A minibinder against the chemotaxis protein CheW

We start with a helical minibinder of 75 residues that rests its second and third helices against CheW, a chemotaxis protein from Burkholderiales. Every structure and every verdict on binding here comes from prediction, and none has been measured.

The target sequence: MSSTDIALRGQTELSTTQSPATRQYLSFRLGAEEYGIDILRVQEIRSYEAPTRVAYAPDFMKGVVNLRGAIVPIIDLRLCMGGQAEYDSSTVVIVLNVRSRVMGVVVDSVSDVLELDPASIKPAPEVSSSMDTRFITGISRVGERMLILMDIQGLMSSEQMGLA

The starting binder: SKEEFEKLLEKIAKELREERKRKSKSSFLALLFKVRRELLEIAEKEEDSEELIEEVQEFIADEIKEAIKYYKKKQ

Predicted complex (target, then binder):
Amino acid sequence: MSSTDIALRGQTELSTTQSPATRQYLSFRLGAEEYGIDILRVQEIRSYEAPTRVAYAPDFMKGVVNLRGAIVPIIDLRLCMGGQAEYDSSTVVIVLNVRSRVMGVVVDSVSDVLELDPASIKPAPEVSSSMDTRFITGISRVGERMLILMDIQGLMSSEQMGLA
Amino acid sequence: SKEEFEKLLEKIAKELREERKRKSKSSFLALLFKVRRELLEIAEKEEDSEELIEEVQEFIADEIKEAIKYYKKKQ
Repeated sequence: MSSTDIALRGQTELSTTQSPATRQYLSFRLGAEEYGIDILRVQEIRSYEAPTRVAYAPDFMKGVVNLRGAIVPIIDLRLCMGGQAEYDSSTVVIVLNVRSRVMGVVVDSVSDVLELDPASIKPAPEVSSSMDTRFITGISRVGERMLILMDIQGLMSSEQMGLA
Repeated sequence: SKEEFEKLLEKIAKELREERKRKSKSSFLALLFKVRRELLEIAEKEEDSEELIEEVQEFIADEIKEAIKYYKKKQ
């Protein structure tokens, strides 16, 4: 019963279907680096608007927003990397949904939708990116670009980010 | 039916192309994900739901790629 409901909600049965959709990634920029997330984890994309601040939260925890009745935390990934963040017309919030947990991440811009061969995904070297490698599932070269694949599930569960 | 669903996608594609002329990049991408959600709801009610769900995902991915190209040229 529950597995049938899961299959019908667009969360594909990844182990049993060989659908190209499970290998599609939404790519986005954080500074000079390009990151990717499974497009099926993306609930929506919105313009950045300053969220309601949360007391005593780290700078990267921008606050919360009310999204159709749900309280959604907003994390600025650029600040998670220790950098500075400017907000302009290309700045977007990517709203992610993984197993009914929802969060928004602020990024510089959305770049592309890419289809990756899982065999082309390699482990991330420990010092090859600005993002903590515990939140990276791998890297992939797409043409002359390097795409850093994020572990969204790990990010959403991170006690270091204050989201658990 | 599958044929009716594919005609629906063609109609939506034409409407999306007009909407993107009037919306900012972020607003249009928000619309695309809203449309994906609605199309998936329709697809999962059909007998060929697995095939139609895959088709929706490919349709939306293509529209996102086109939108990104469109807004890059406008800048």

The binder's second helix lies along the target strand running from Gln43 to Ser47. Its third helix covers the target's Leu40 and another strand, around Ser111 to Val113. This design is our first reference, the best so far, and each round makes its swaps on the current reference. Swapped residues are always the binder's.

Round one is Ser1Gly + Ser26Val. Ser1 has no lasting contact, while Ser26, in the second helix, hydrogen-bonds to the target's Ser47. Predicted binding is enhanced, and this mutant becomes the reference. The pose shifts, and Val26 rests against the target's Ser47 and Val92. Added nonpolar contact probably repays the lost bond, although the two swaps are not tested apart.

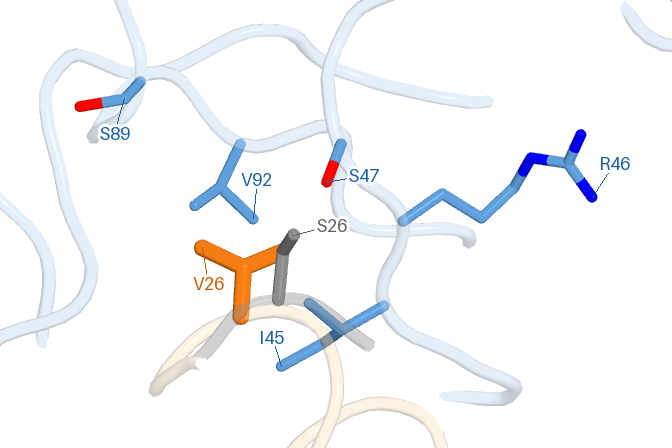
Ser26Val near the target's Ser47 and Val92, with the old side chain gray, the new one orange and target residues blue. Each close-up shows one of several predicted models, with close polar atoms joined by dashes; a bond that most other predictions lack is treated as absent in the text.

Round two is Lys25Arg + Arg36Gln + Glu54Arg. Lys25 hydrogen-bonds to the target backbone at Val110, and Arg36 does so at Ile39 and Val42; Glu54 has no steady partner. The modelled grip loosens sharply, so the reference stays. No reliable pose emerges. Disturbing those backbone bonds could be the cause, but we cannot single out one swap.

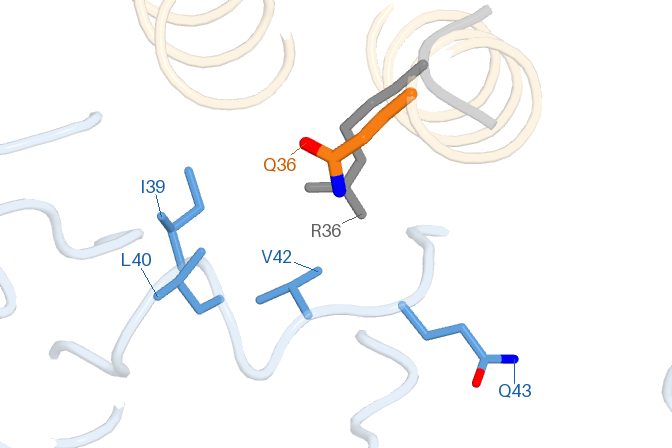
Arg36Gln beside the target's Ile39, Leu40, Val42 and Gln43.

Round three, Arg36Ser + Ile64Met, changes that same arginine and a third-helix residue that leans on the target's Val113. Bearing these swaps, the binder is predicted to bind much less strongly, and we drop them. It cannot be placed with confidence. Serine is probably too short to make the arginine's bonds, though methionine may share the blame.

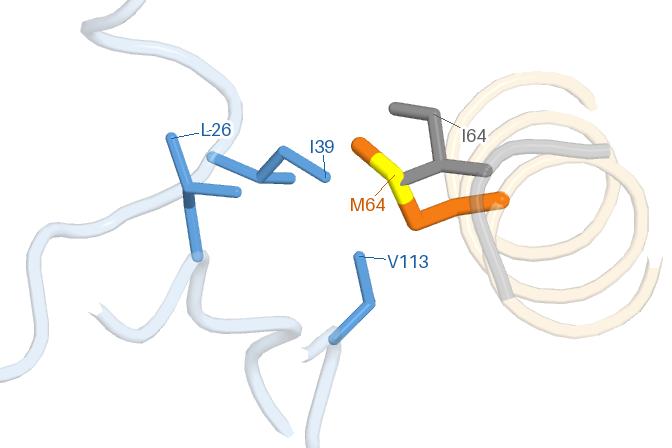
Ile64Met with the target's Leu26, Ile39 and Val113.

Round four is Ile68Leu, in the third helix, where the isoleucine lies against the target's Ser111 and Asp112. For this swap, computed binding is far higher, and we have a new reference. Leu68 keeps both neighbours and also reaches Val110. The binder's Lys65 gains a salt bridge to Asp112 and a hydrogen bond to the Val113 backbone, while its Val26 loses touch with the target's Val92. Leucine branches farther from the backbone than isoleucine, which seems to let the helix seat better on this strand.

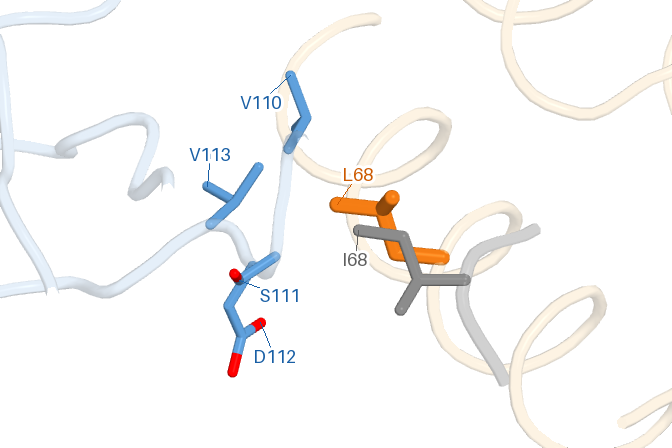
Ile68Leu against the target strand from Val110 to Val113.

Round five is Arg36Trp + Glu44Ile + Ile64Leu. Arg36 still bonds to the target backbone, the binder's Glu44 touches the target's Ile6, and Ile64 meets Val113. These swaps are expected to weaken the complex greatly, and the reference stands. There is no trustworthy pose to inspect. A bulky ring may be a poor substitute for arginine's slender, bonding side chain, but all three positions remain suspects.

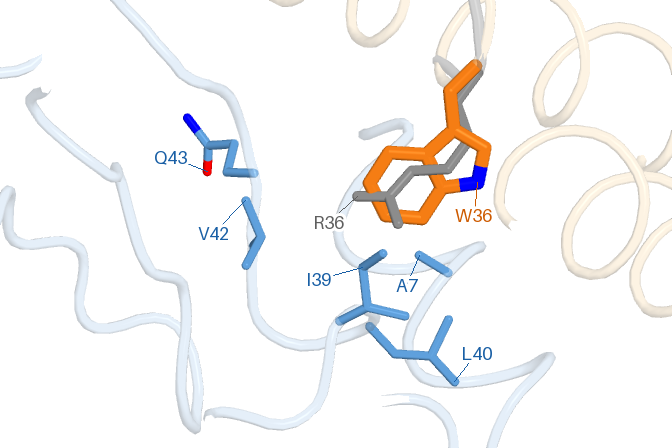
Arg36Trp, with the variant laid onto the earlier pose, near the target's Ile39, Leu40 and Val42.

Round six is Phe33Trp. This second-helix ring sits on the target's Val42, Glu44 and Ile45. In the prediction, the variant falls far below the reference and is set aside. It finds no convincing pose. With just one swap to blame, we can infer that the larger double ring suits this site poorly.

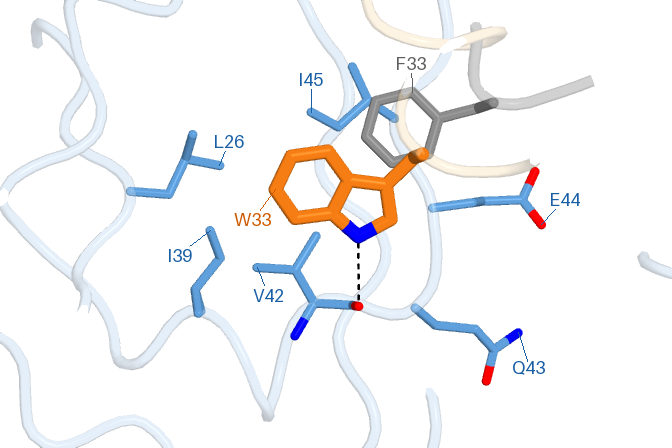
Phe33Trp among the target's Ile39 and Val42 to Ile45.

Round seven brings Ala30Leu + Leu40Pro, both in the second helix. Ala30 grazes the target's Ile45, and the binder's Leu40 brushes the target's Ser3 and Ala7. Predicted binding is greatly diminished, and neither swap is kept. The placement becomes uncertain. Proline tends to break helices, and leucine may crowd the strand; either could account for it.

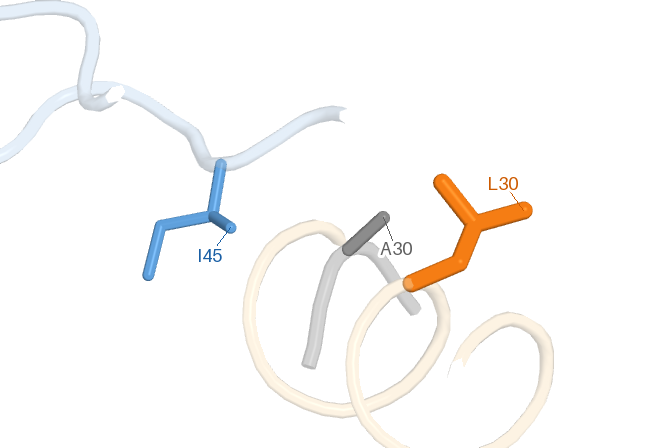
Ala30Leu beside the target's Ile45, with the variant laid onto the earlier pose.

Round eight is Glu6Ala, at a first-helix position with no steady hold on the target. The computed grip neither tightens nor loosens appreciably, so we keep the reference. The pose shifts, but alanine finds no partner either, which fits a position outside the interface.

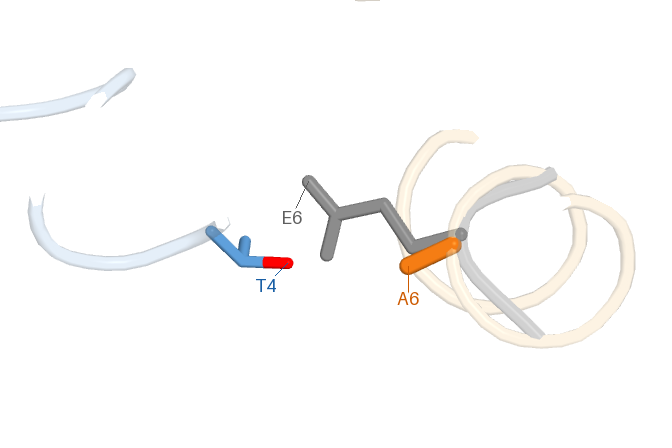
Glu6Ala and the target's Thr4, with the old binder laid onto the new pose.

Round nine is Ala30Ser + Phe33Tyr + Glu54Arg. Ala30 skims the target's Ile45, Phe33 covers Val42, Glu44 and Ile45, and Glu54 now touches the target's Leu14. With these swaps, the binder is predicted to bind more strongly, and all three enter the reference. Ser30 hydrogen-bonds to the Ile45 backbone, Tyr33 extends the ring's contact to Gln43, and Arg54 has no steady partner. Elsewhere, the binder's Val26 meets the target's Ser90 and Val92, and its Arg37 meets the target's Arg68. The new hydroxyl groups plausibly suit this partly polar strand, though credit cannot be divided. Arg36 loses its backbone bonds here, so they appear not to be indispensable.

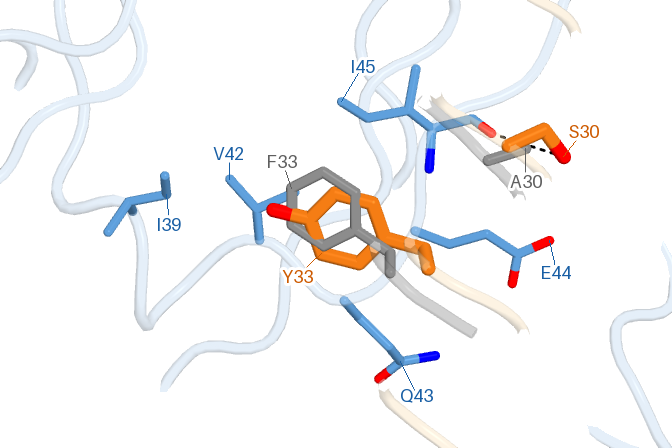
Phe33Tyr + Ala30Ser along the target's Val42 to Ile45.

Round ten is Tyr33Trp + Glu55Met. Tyr33 spans the target's Val42 to Ile45, and Glu55 has no lasting contact. For this pair, modelled binding is far lower, and the reference is unchanged. Met55 finds no partner, yet Trp33 keeps the tyrosine's neighbours, adds Ile39 and hydrogen-bonds to the Val42 backbone. These contacts do not explain the drop, although it echoes the earlier tryptophan here.

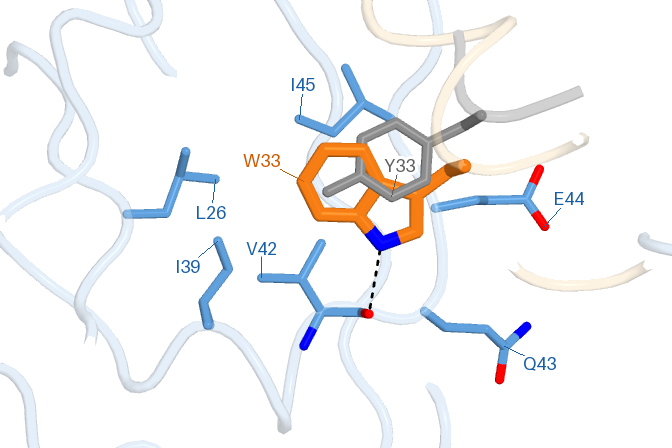
Tyr33Trp with the target's Ile39 and Val42 to Ile45.

Round eleven is Ser30Asp + Gln57Lys. Ser30 bonds to the target's Ile45 backbone, and Gln57, in the third helix, rests on the target's Leu40. The pair is expected to weaken the complex considerably, so we leave it behind. Lys57 still meets Leu40, but Asp30 loses the bond and puts a negative charge near the target's Glu44. The binder's Ala61 gains contact with Ile39, while its Leu29 and Leu68 leave Val110 and its Val26 leaves Ser90. Charge repulsion is a likely contributor.

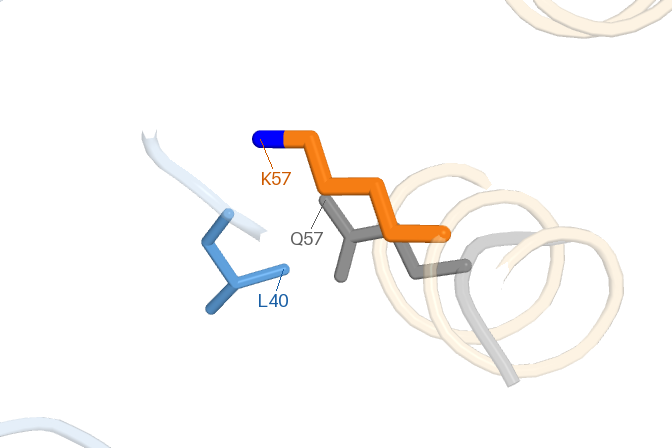
Gln57Lys next to the target's Leu40.

Round twelve is Arg36Trp + Ala61His. Arg36 now only brushes the target's Leu40, Val42 and Gln43, and Ala61 lightly meets Gln24, Ile39 and Val113. The variant is predicted to underperform the reference by a wide margin and is discarded. No dependable pose results. Both swaps bring rings close to the target, so crowding is a reasonable guess.

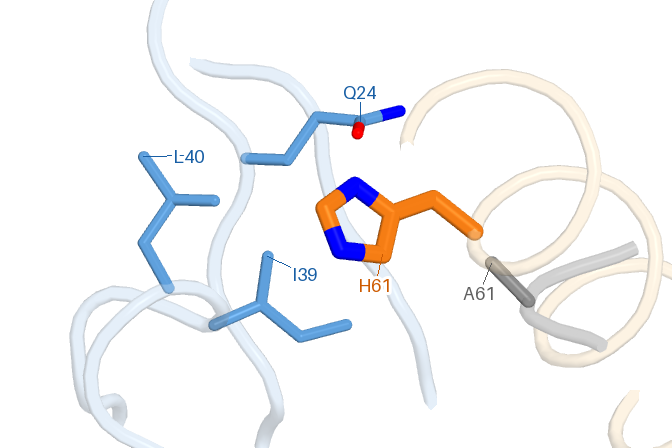
Ala61His near the target's Gln24, Ile39 and Leu40.

Round thirteen tries Tyr33Trp by itself, replacing the ring that lies across the target's Val42 to Ile45. Predicted binding is greatly diminished, and tyrosine stays. This time the pose is unresolved. Tryptophan alone has now lost to both phenylalanine and tyrosine, suggesting that the site prefers a single ring.

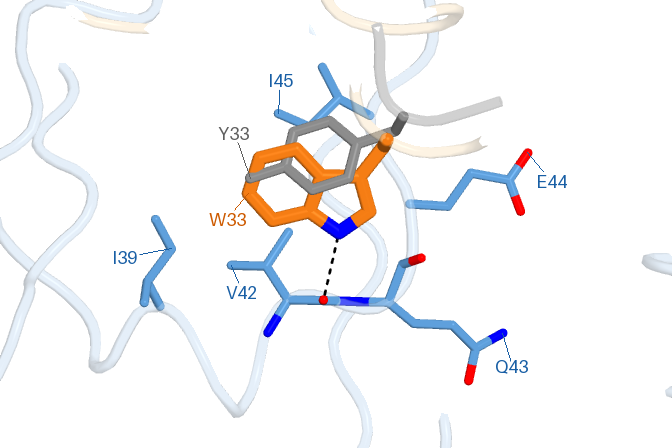
Tyr33Trp beside the target's Val42, Gln43, Glu44 and Ile45.

Round fourteen is Lys65Trp + Leu68Ile + Lys72Asn, all in the third helix. Lys65 bonds to the target's Asp112 and Val113, Leu68 covers Val110 to Asp112, and Lys72 grazes Ser111 and Asp112. The modelled grip loosens markedly, and the reference holds. The binder takes a different pose, with Trp65 against the target's Pro73, Arg101, Met103 and Met161, Ile68 against Pro73, and Asn72 bonded to the Ile71 backbone. Removing both positive charges and the leucine probably costs the helix its hold around Asp112.

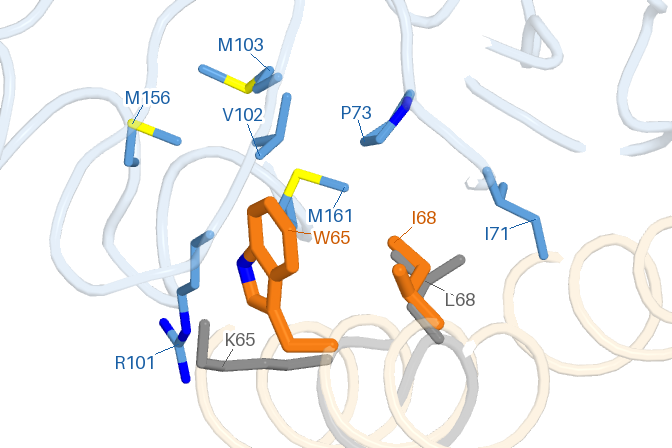
Lys65Trp + Leu68Ile near the target's Pro73, Arg101, Met103 and Met161, with the old binder laid onto the new pose.

Round fifteen is Tyr33Trp + Arg36Val. Tyr33 lies on the target's Val42 to Ile45, with Arg36 lightly touching the adjoining Leu40, Val42 and Gln43. Carrying these swaps, the binder is predicted to bind far less strongly, and neither goes forward. No credible pose appears. Tryptophan does this on its own, so we learn little about valine.

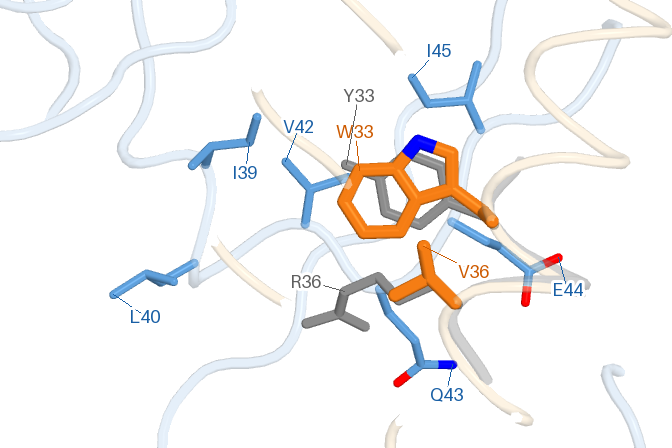
Tyr33Trp + Arg36Val by the target's Ile39, Leu40 and Val42 to Ile45.

Round sixteen is Tyr33Ile + Lys65Phe + Lys72Tyr, changing the ring on the target's Val42 to Ile45 and both lysines near its Asp112. Computed binding is much lower, and the reference remains. In a different pose, Ile33 meets the target's Val110, Phe65 meets Glu44 and Arg68, and Tyr72 bonds to the backbone at Ile39, Leu40 and Val42. The helices have roughly traded patches, perhaps because each loses the chemistry that matched its own.

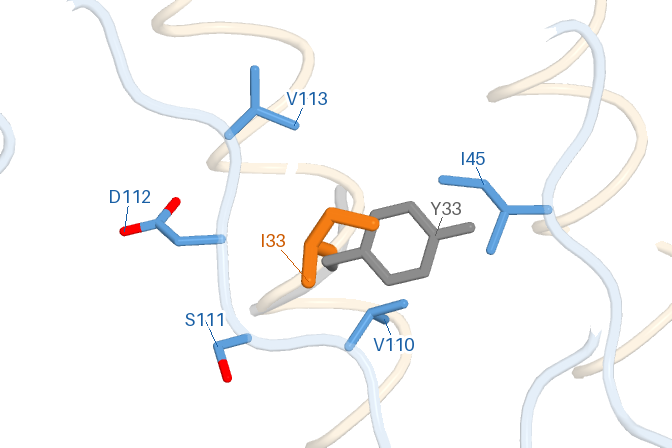
Tyr33Ile near the target's Ile45 and Val110 to Val113, with the old binder laid onto the new pose.

Round seventeen is Ile64Ala + Lys72Arg. Ile64 leans on the target's Val113, and Lys72 just reaches Ser111 and Asp112. These swaps are expected to strengthen the complex, and both join the reference. Arg72 forms a salt bridge with Asp112 and a hydrogen bond to the Ser111 backbone. Ala64 only skims Val113, while the binder's Ala61 settles against the target's Ile39. Arginine's broad charged tip probably helps, and alanine may let the helix sit closer, but neither is tested alone.

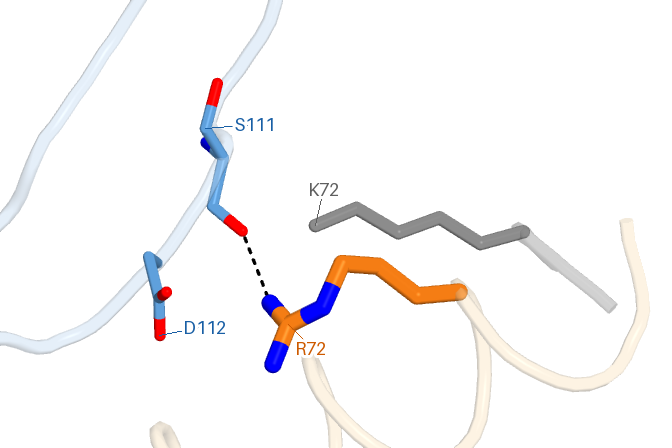
Lys72Arg with the target's Ser111 and Asp112.

Round eighteen is Glu41Asp + Arg54Asn. Glu41, in the second helix, has no steady partner, and Arg54, in the third, brushes the target's Thr17. The variant is predicted to perform about like the reference, which we retain. Neither new residue makes a lasting contact, so both positions seem peripheral.

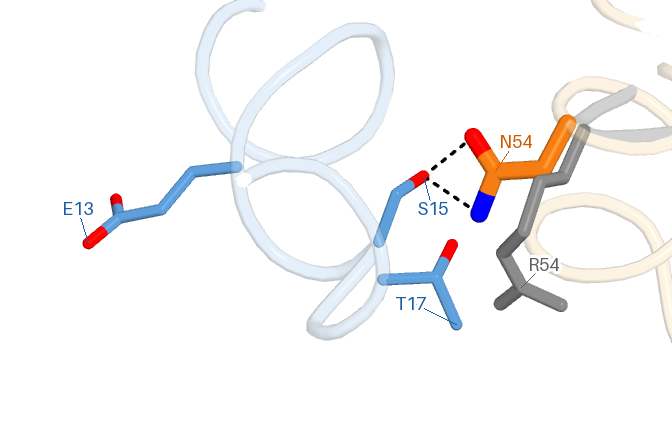
Arg54Asn near the target's Glu13, Ser15 and Thr17.

The best design overall is therefore the one from round seventeen, carrying Ser1Gly + Ser26Val + Ala30Ser + Phe33Tyr + Glu54Arg + Ile64Ala + Ile68Leu + Lys72Arg. Its modelled interface is confident, and its predicted binding is far better than at the start.

The final binder: GKEEFEKLLEKIAKELREERKRKSKVSFLSLLYKVRRELLEIAEKEEDSEELIREVQEFIADEAKEALKYYRKKQ

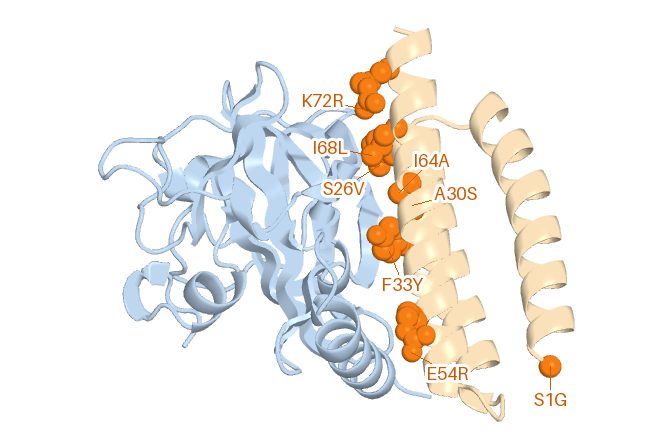
The whole final complex, with the target pale blue, the binder pale orange and side chains that differ from the start as orange spheres.

So what does this target want? Along its Val42 to Ser47 stretch, the predictions favor a binder with a single aromatic ring at 33, a small hydrogen-bond donor at 30, and nonpolar residues at 26 and 29. Along its Val110 to Val113 strand, they favor leucine at binder position 68, the clearest single gain. Positive residues at 65 and 72 suit the acidic Asp112 and the exposed backbone, which Lys25 also reaches. Between the strands, the binder's Gln57 and Ala61 meet the target's Leu40 and Ile39, and alanine suffices at 64.

The predictions argue most firmly against tryptophan at binder position 33. With less certainty, because the swaps came in groups, they disfavor a negative charge at 30, bulk at 30 or 61, proline in the second helix, and uncharged replacements at 65 and 72. They also favor leaving Arg36 alone, since every variant that replaces it fares far worse, though always alongside other swaps.